# Engineering a nanobody against a Selenomonas excisionase-family protein

The starting design is a 125-residue nanobody modelled against a largely helical surface of an excisionase-family DNA binding domain-containing protein from Selenomonas.

Target: MQNQEKILLTINEFSRITGIGEKTARRLSHVRGFPALRVGRRIMIHRTAADKWLADCAAHQDNCLPSLH

Starting design: EVQLLESGGGEVQPGGSLRLSCAASGFSFSDSYMSWYRQAPGKQREWVSTISLYGNAYYAESVKGRFTISRDNAKNTLYLQMSSLRAEDTAVYYCAKVEKIGIIGPRLHFPGAYWGQGTLVTVKP

A model of the two together, with the target as the first chain:
């Protein structure tokens, strides 16, 4: 859409864009190194940093993505 | 309506190179994750590569280092540059729009929701 410059996403917005479920996205936001920060009472995800973080995890074939059971 | 049209397939010798293109319309291409899949005769369709809306790429282990996915958002076009081609790369290659990113264990999955008709790549023995 037109507002491609939005940098900080709520967990709901991140979930909608990626299709990752909200519970999983919330758990992911607590993973060490995941680019999330608190803004007031909400967890906000840095859109482009999260995109790169996921790609880097996939490229290294390691356990960057903890089993989110 | 989502439309995806692959092109650039053909016959090539082992070790050769080929560039596939996918023309996209009917959705916001620049806001979408896009993927390539392939299906060899008698096999299940397998994931090849995905590119995020910001250009970060994901590759199946079998193609890593040989294939490069890219996108041109101004032209609504997805590309796959294939190099060092091998006989096992022979397949129909499909462009796909990704709707959801799945996480299964430590791995990401990029299921396609909309598919093109495919373009055939044949690597001669």

All structures and binding outcomes here are computed, not measured. Numbering runs sequentially along each chain and follows no antibody scheme.

The binder surrounds target D51 with hydrogen bonds from Y33 in CDR1 and from S52 and N56 in CDR2. Binder Y54 hydrogen-bonds to target R47, while binder Y58 lies along target L54, A55 and A58. In CDR3, K100 and I101 meet target T18 to I20, and binder L108 rests against target L54 and L65.

1. With P106→G, predicted binding improves over the starting design. This CDR3 proline grazes target D62, N63 and L65, whereas glycine brushes L65, P66 and S67. Binder I101 loses its backbone hydrogen bond to target T18, so the contacts do not explain the gain, although a more flexible loop might. The substitution is kept.

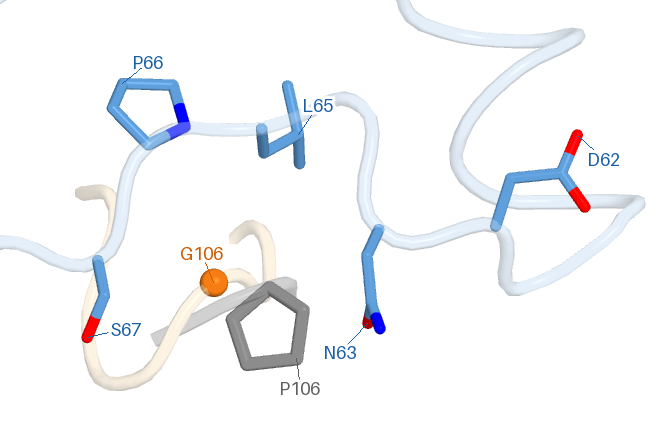
P106→G near target D62, N63 and L65 to S67, with the old side chain gray, the new one orange and target residues blue. Here and below, any dashes link polar atoms that lie close in one sampled model; only those that persist from model to model count as bonds in the text.

2. If S52→Y/N56→E is introduced into the best design so far, binding is expected to weaken. Both original CDR2 residues hydrogen-bond to target D51, and the mutant cannot be docked reliably. Tyrosine may crowd the site, and glutamate may repel the aspartate. The pair is dropped.

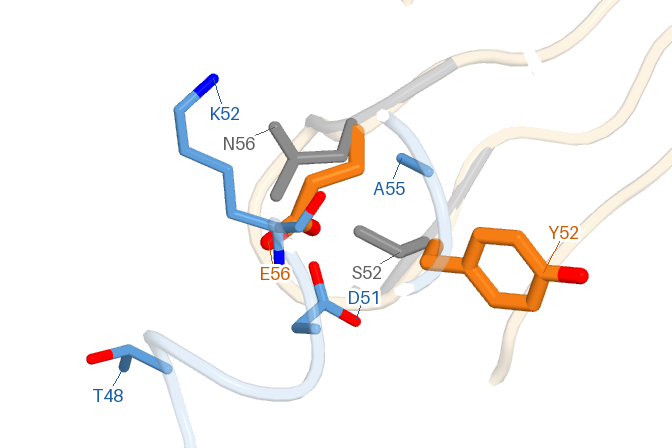
S52→Y/N56→E, overlaid on the earlier pose beside target T48, D51, K52 and A55.

3. The predicted affinity conferred by G105→T/L108→F falls far below that of the best design so far. Binder G105 only skims target S67, but binder L108 fits against target L54 and L65. The mutant's placement is uncertain. Phenylalanine may be too bulky, or threonine may restrict the loop, and neither is retained.

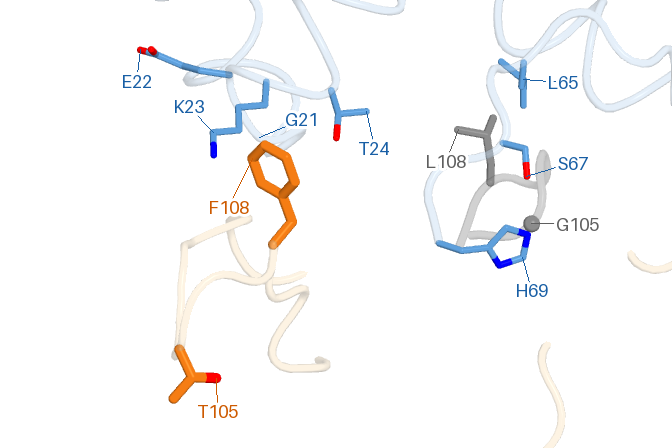
G105→T/L108→F, overlaid on the earlier pose near target G21 to T24, L65, S67 and H69.

4. The Y54→F/Y58→R/E99→Y/I101→L change seems to hurt modelled binding badly and is discarded. It removes the binder's Y54 hydroxyl near target R47, replaces the ring on target L54, A55 and A58 with a charge, and reshapes CDR3 beside target T18 to I20. With four substitutions and no dependable structure, the cause stays open.

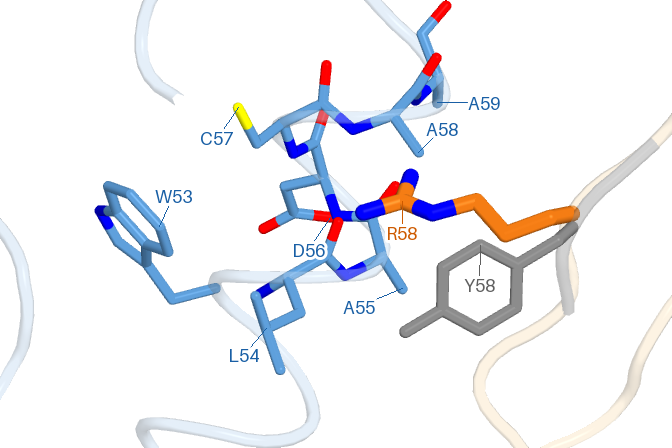
Y58→R, overlaid on the earlier pose along target W53 to A59.

5. Against the best design so far, Y58→V/G105→T likely loses on predicted binding and is set aside. No clear binding mode emerges. Valine is probably too short to cover target L54, A55 and A58 as tyrosine does, though the threonine, shared with mutant 3, could also be responsible.

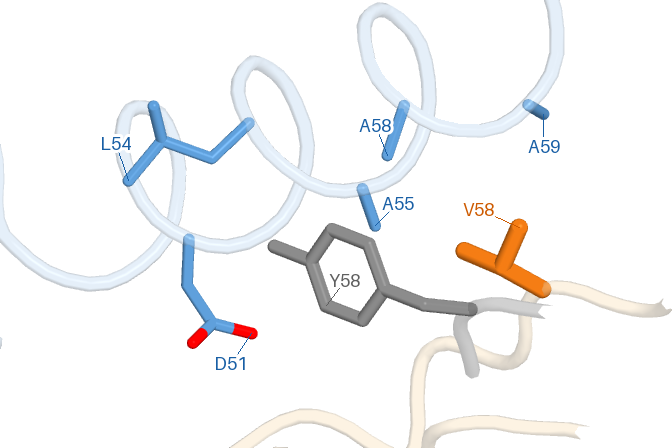
Y58→V beside target D51, L54, A55, A58 and A59.

6. When Y54→R/I103→V is applied, modelled binding should weaken sharply. The complex is too uncertain to inspect, but arginine would bring a like charge toward target R47, and valine would shorten a CDR3 side chain that touches target T24 and L28. Either could matter, and both are dropped.

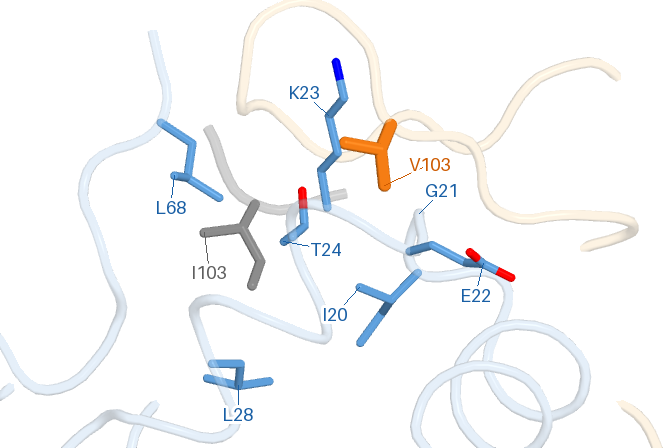
I103→V, overlaid on the earlier pose near target I20 to T24, L28 and L68.

7. With G105→Q, predicted binding holds about steady. Glycine's faint contact with target S67 disappears, and glutamine finds no lasting partner. The position apparently tolerates a side chain, although branched threonine need not behave the same way. The binder keeps G105.

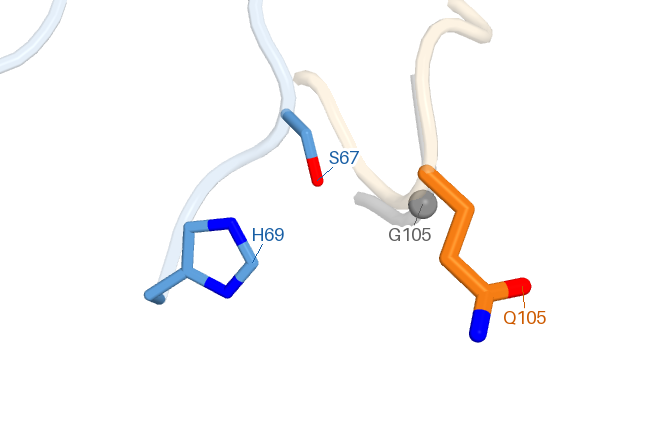
G105→Q near target S67 and H69.

8. If N56→Y/G102→R is introduced, binding is expected to improve. Binder Y56 trades asparagine's hydrogen bond for packing against target D51 and still covers K52 and A55, while binder R102 makes no stable contact. Elsewhere, binder D31 gains a salt bridge to target R47, and binder L53 gains packing and a backbone hydrogen bond with target D51. These gains may outweigh the packing that binder Y58 and I103 lose on target L54 and T24. Both substitutions carry forward.

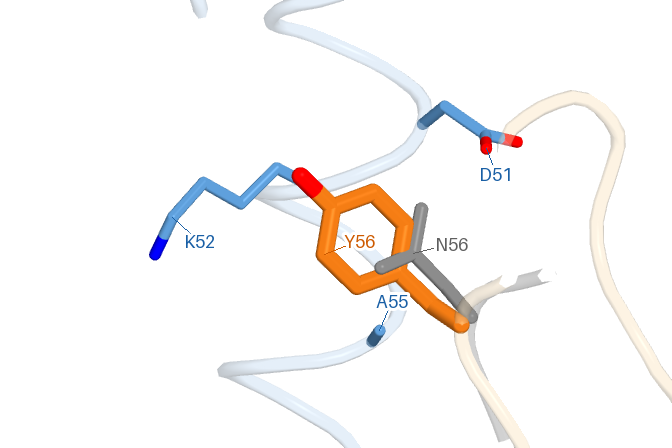
N56→Y beside target D51, K52 and A55.

9. The computed affinity conferred by Y54→E/E99→G/K100→R/F110→L exceeds that of the best design so far. Binder E54 replaces a hydrogen bond to target R47 with a salt bridge, giving up tyrosine's bond to target E5. Binder R100 hydrogen-bonds to the backbone of target G19, while binder G99 and L110 touch only lightly. Binder L108 gains a backbone hydrogen bond to target Q61, and binder Y58 reaches target A59, although some contacts with target I17 and A55 go. Better charge pairing plausibly contributes, and all four are kept.

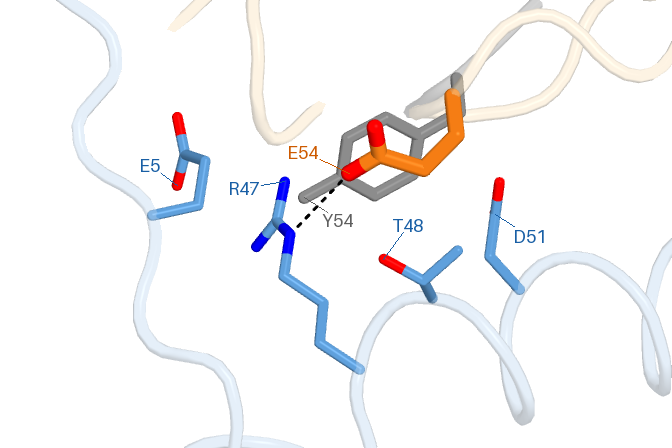
Y54→E among target E5, R47, T48 and D51.

10. The L110→F reversion seems to hurt predicted binding. Leucine grazes target A58, whereas phenylalanine has no steady contact, and the binder loses its new contacts with target A59 and Q61. This isolates one part of mutant 9 and suggests that leucine helps by positioning its neighbors. The binder keeps L110.

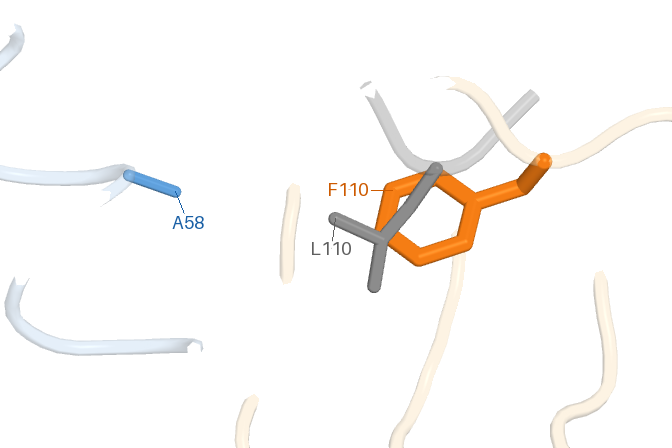
L110→F near target A58.

11. Against the best design so far, L53→F/E54→L/R100→K/G106→P likely loses on computed binding. Binder F53 adds packing on target I17, but leucine cannot form the salt bridge to target R47, and lysine misses the hydrogen bond to target G19. Those losses, or the returning proline, may outweigh the added packing. None is kept.

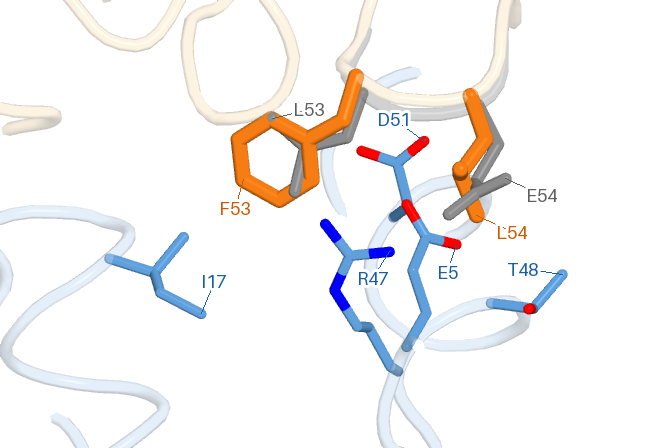
L53→F/E54→L among target E5, I17, R47, T48 and D51.

12. When Y33→R is applied, modelled binding should weaken greatly. Tyrosine hydrogen-bonds to target D51, and although arginine offers a complementary charge, the mutant finds no convincing fit. The site probably depends on the ring's shape and the placement of its hydroxyl. The binder keeps Y33.

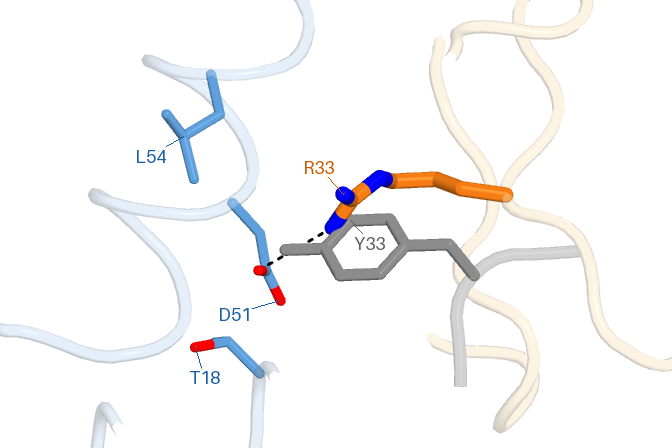
Y33→R, overlaid on the earlier pose beside target T18, D51 and L54.

13. With E54→Q/P111→E, predicted binding weakens severely. Glutamine adds hydrogen bonds to target T48 and D51 but loses the salt bridge to R47. Binder position 111 has no steady contact either way, though losing proline could reshape CDR3. The two effects cannot be separated, and the pair is dropped.

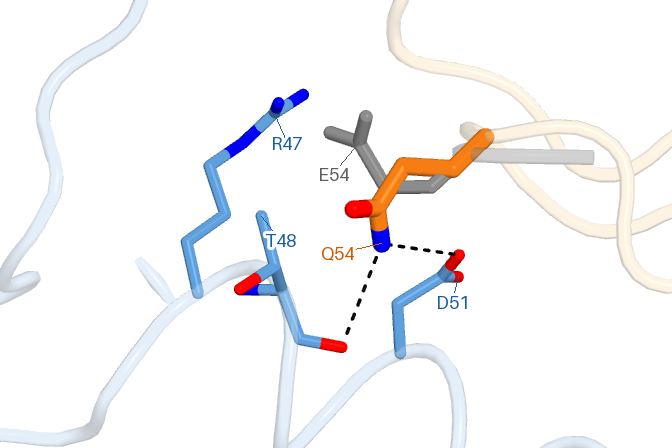
E54→Q beside target R47, T48 and D51.

14. If G106→W/R107→I is introduced, binding is expected to become much weaker. Tryptophan spreads over target L65, L68 and H69, and isoleucine, like arginine, only brushes target Q61. The contacts do not explain the loss, though CDR3 may need glycine's flexibility. Neither substitution is retained.

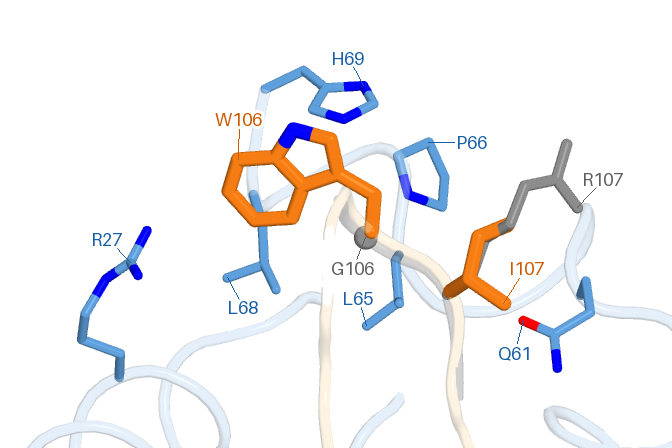
G106→W/R107→I near target Q61, L65, P66, L68 and H69.

15. The predicted affinity conferred by D31→Y/Y58→W roughly equals that of the best design so far. Binder Y31 preserves packing on target I17, shedding both a salt bridge to target R47 and a like-charge approach to target E5. Binder W58 covers target A55 as well as A58 and A59. Gains and losses may cancel, and the pair is not adopted.

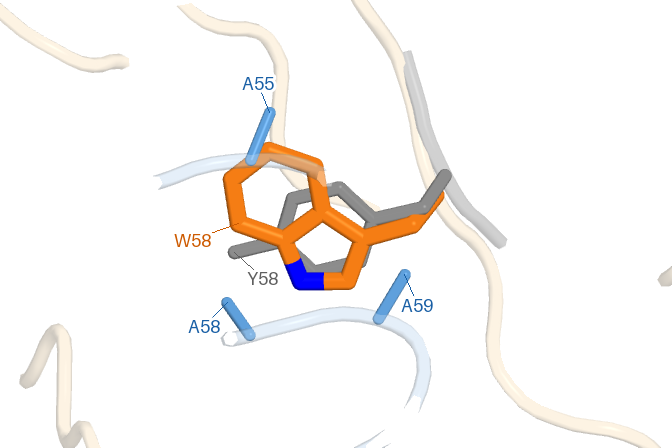
Y58→W beside target A55, A58 and A59.

16. The S30→R/G112→A change seems to help modelled binding. In CDR1, R30 turns serine's hydrogen bond with target E5 into a salt bridge and preserves the backbone hydrogen bond to target R47. Binder A112 has no lasting contact, so the charge pair is the more evident explanation, though it is not tested alone. Both are kept.

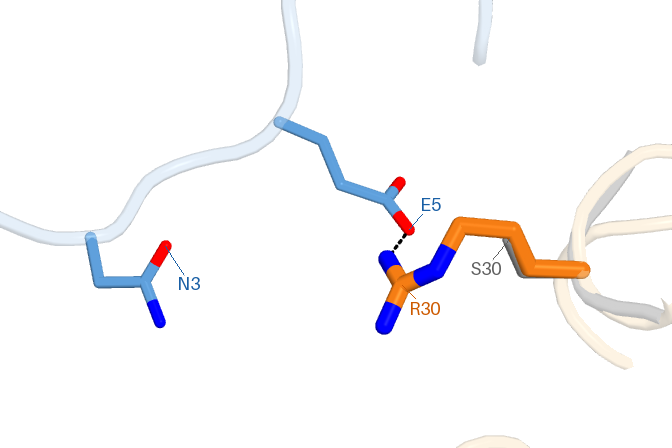
S30→R near target N3 and E5.

17. Against the best design so far, Y33→G/S52→T likely loses heavily on predicted binding. Both original residues hydrogen-bond to target D51, and the mutant has no reliable placement. Glycine removes one hydroxyl, while threonine's extra methyl may displace the other. The pair is discarded.

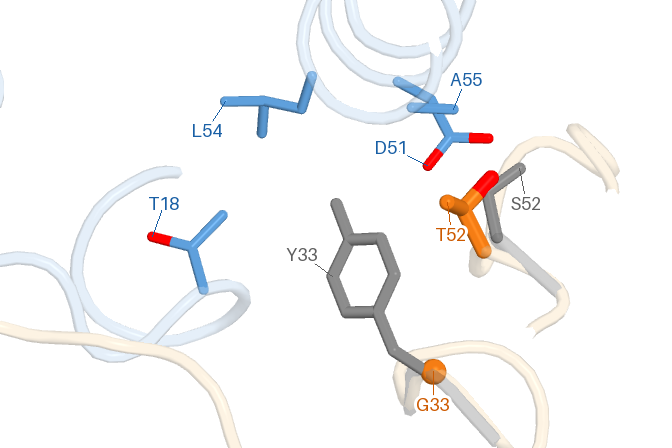
Y33→G/S52→T, overlaid on the earlier pose beside target T18, D51, L54 and A55.

The best design overall is mutant 16, which carries S30→R/Y54→E/N56→Y/E99→G/K100→R/G102→R/P106→G/F110→L/G112→A. Its predicted binding is far better than that of the starting design, with moderate confidence in the modelled interface.

Final design: EVQLLESGGGEVQPGGSLRLSCAASGFSFRDSYMSWYRQAPGKQREWVSTISLEGYAYYAESVKGRFTISRDNAKNTLYLQMSSLRAEDTAVYYCAKVGRIRIIGGRLHLPAAYWGQGTLVTVKP

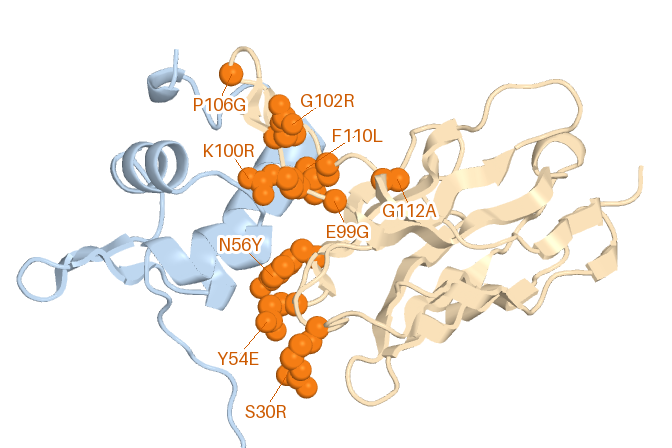
The final complex, with the target pale blue, the binder pale orange and side chains that differ from the start as orange spheres.

The predictions favor a binder centered on target D51, with hydrogen bonds from the binder's Y33 and S52 hydroxyls and CDR2 backbone, and packing from its Y56. Around this center they favor complementary charges: binder R30 facing target E5, and binder E54 facing target R47. Binder D31 also pairs with that arginine but appears more replaceable.

The favored packing comes from an aromatic ring at binder position 58 over target A58 and A59, and from aliphatic CDR3 side chains: I101 on target T18 and I20, I103 on target L68, and L108 on target L54, C57 and A58. Binder R100 adds a hydrogen bond at target G19, and the loop fares best with glycine at 106 and leucine at 110.

The predictions disfavor arginine at binder position 33, proline at 106 and phenylalanine at 110. Less certainly, because these changes come in groups, they discourage enlarging binder S52 or L108, neutralizing its E54, or removing its ring at 58. Extra contacts alone do not assure better predicted binding.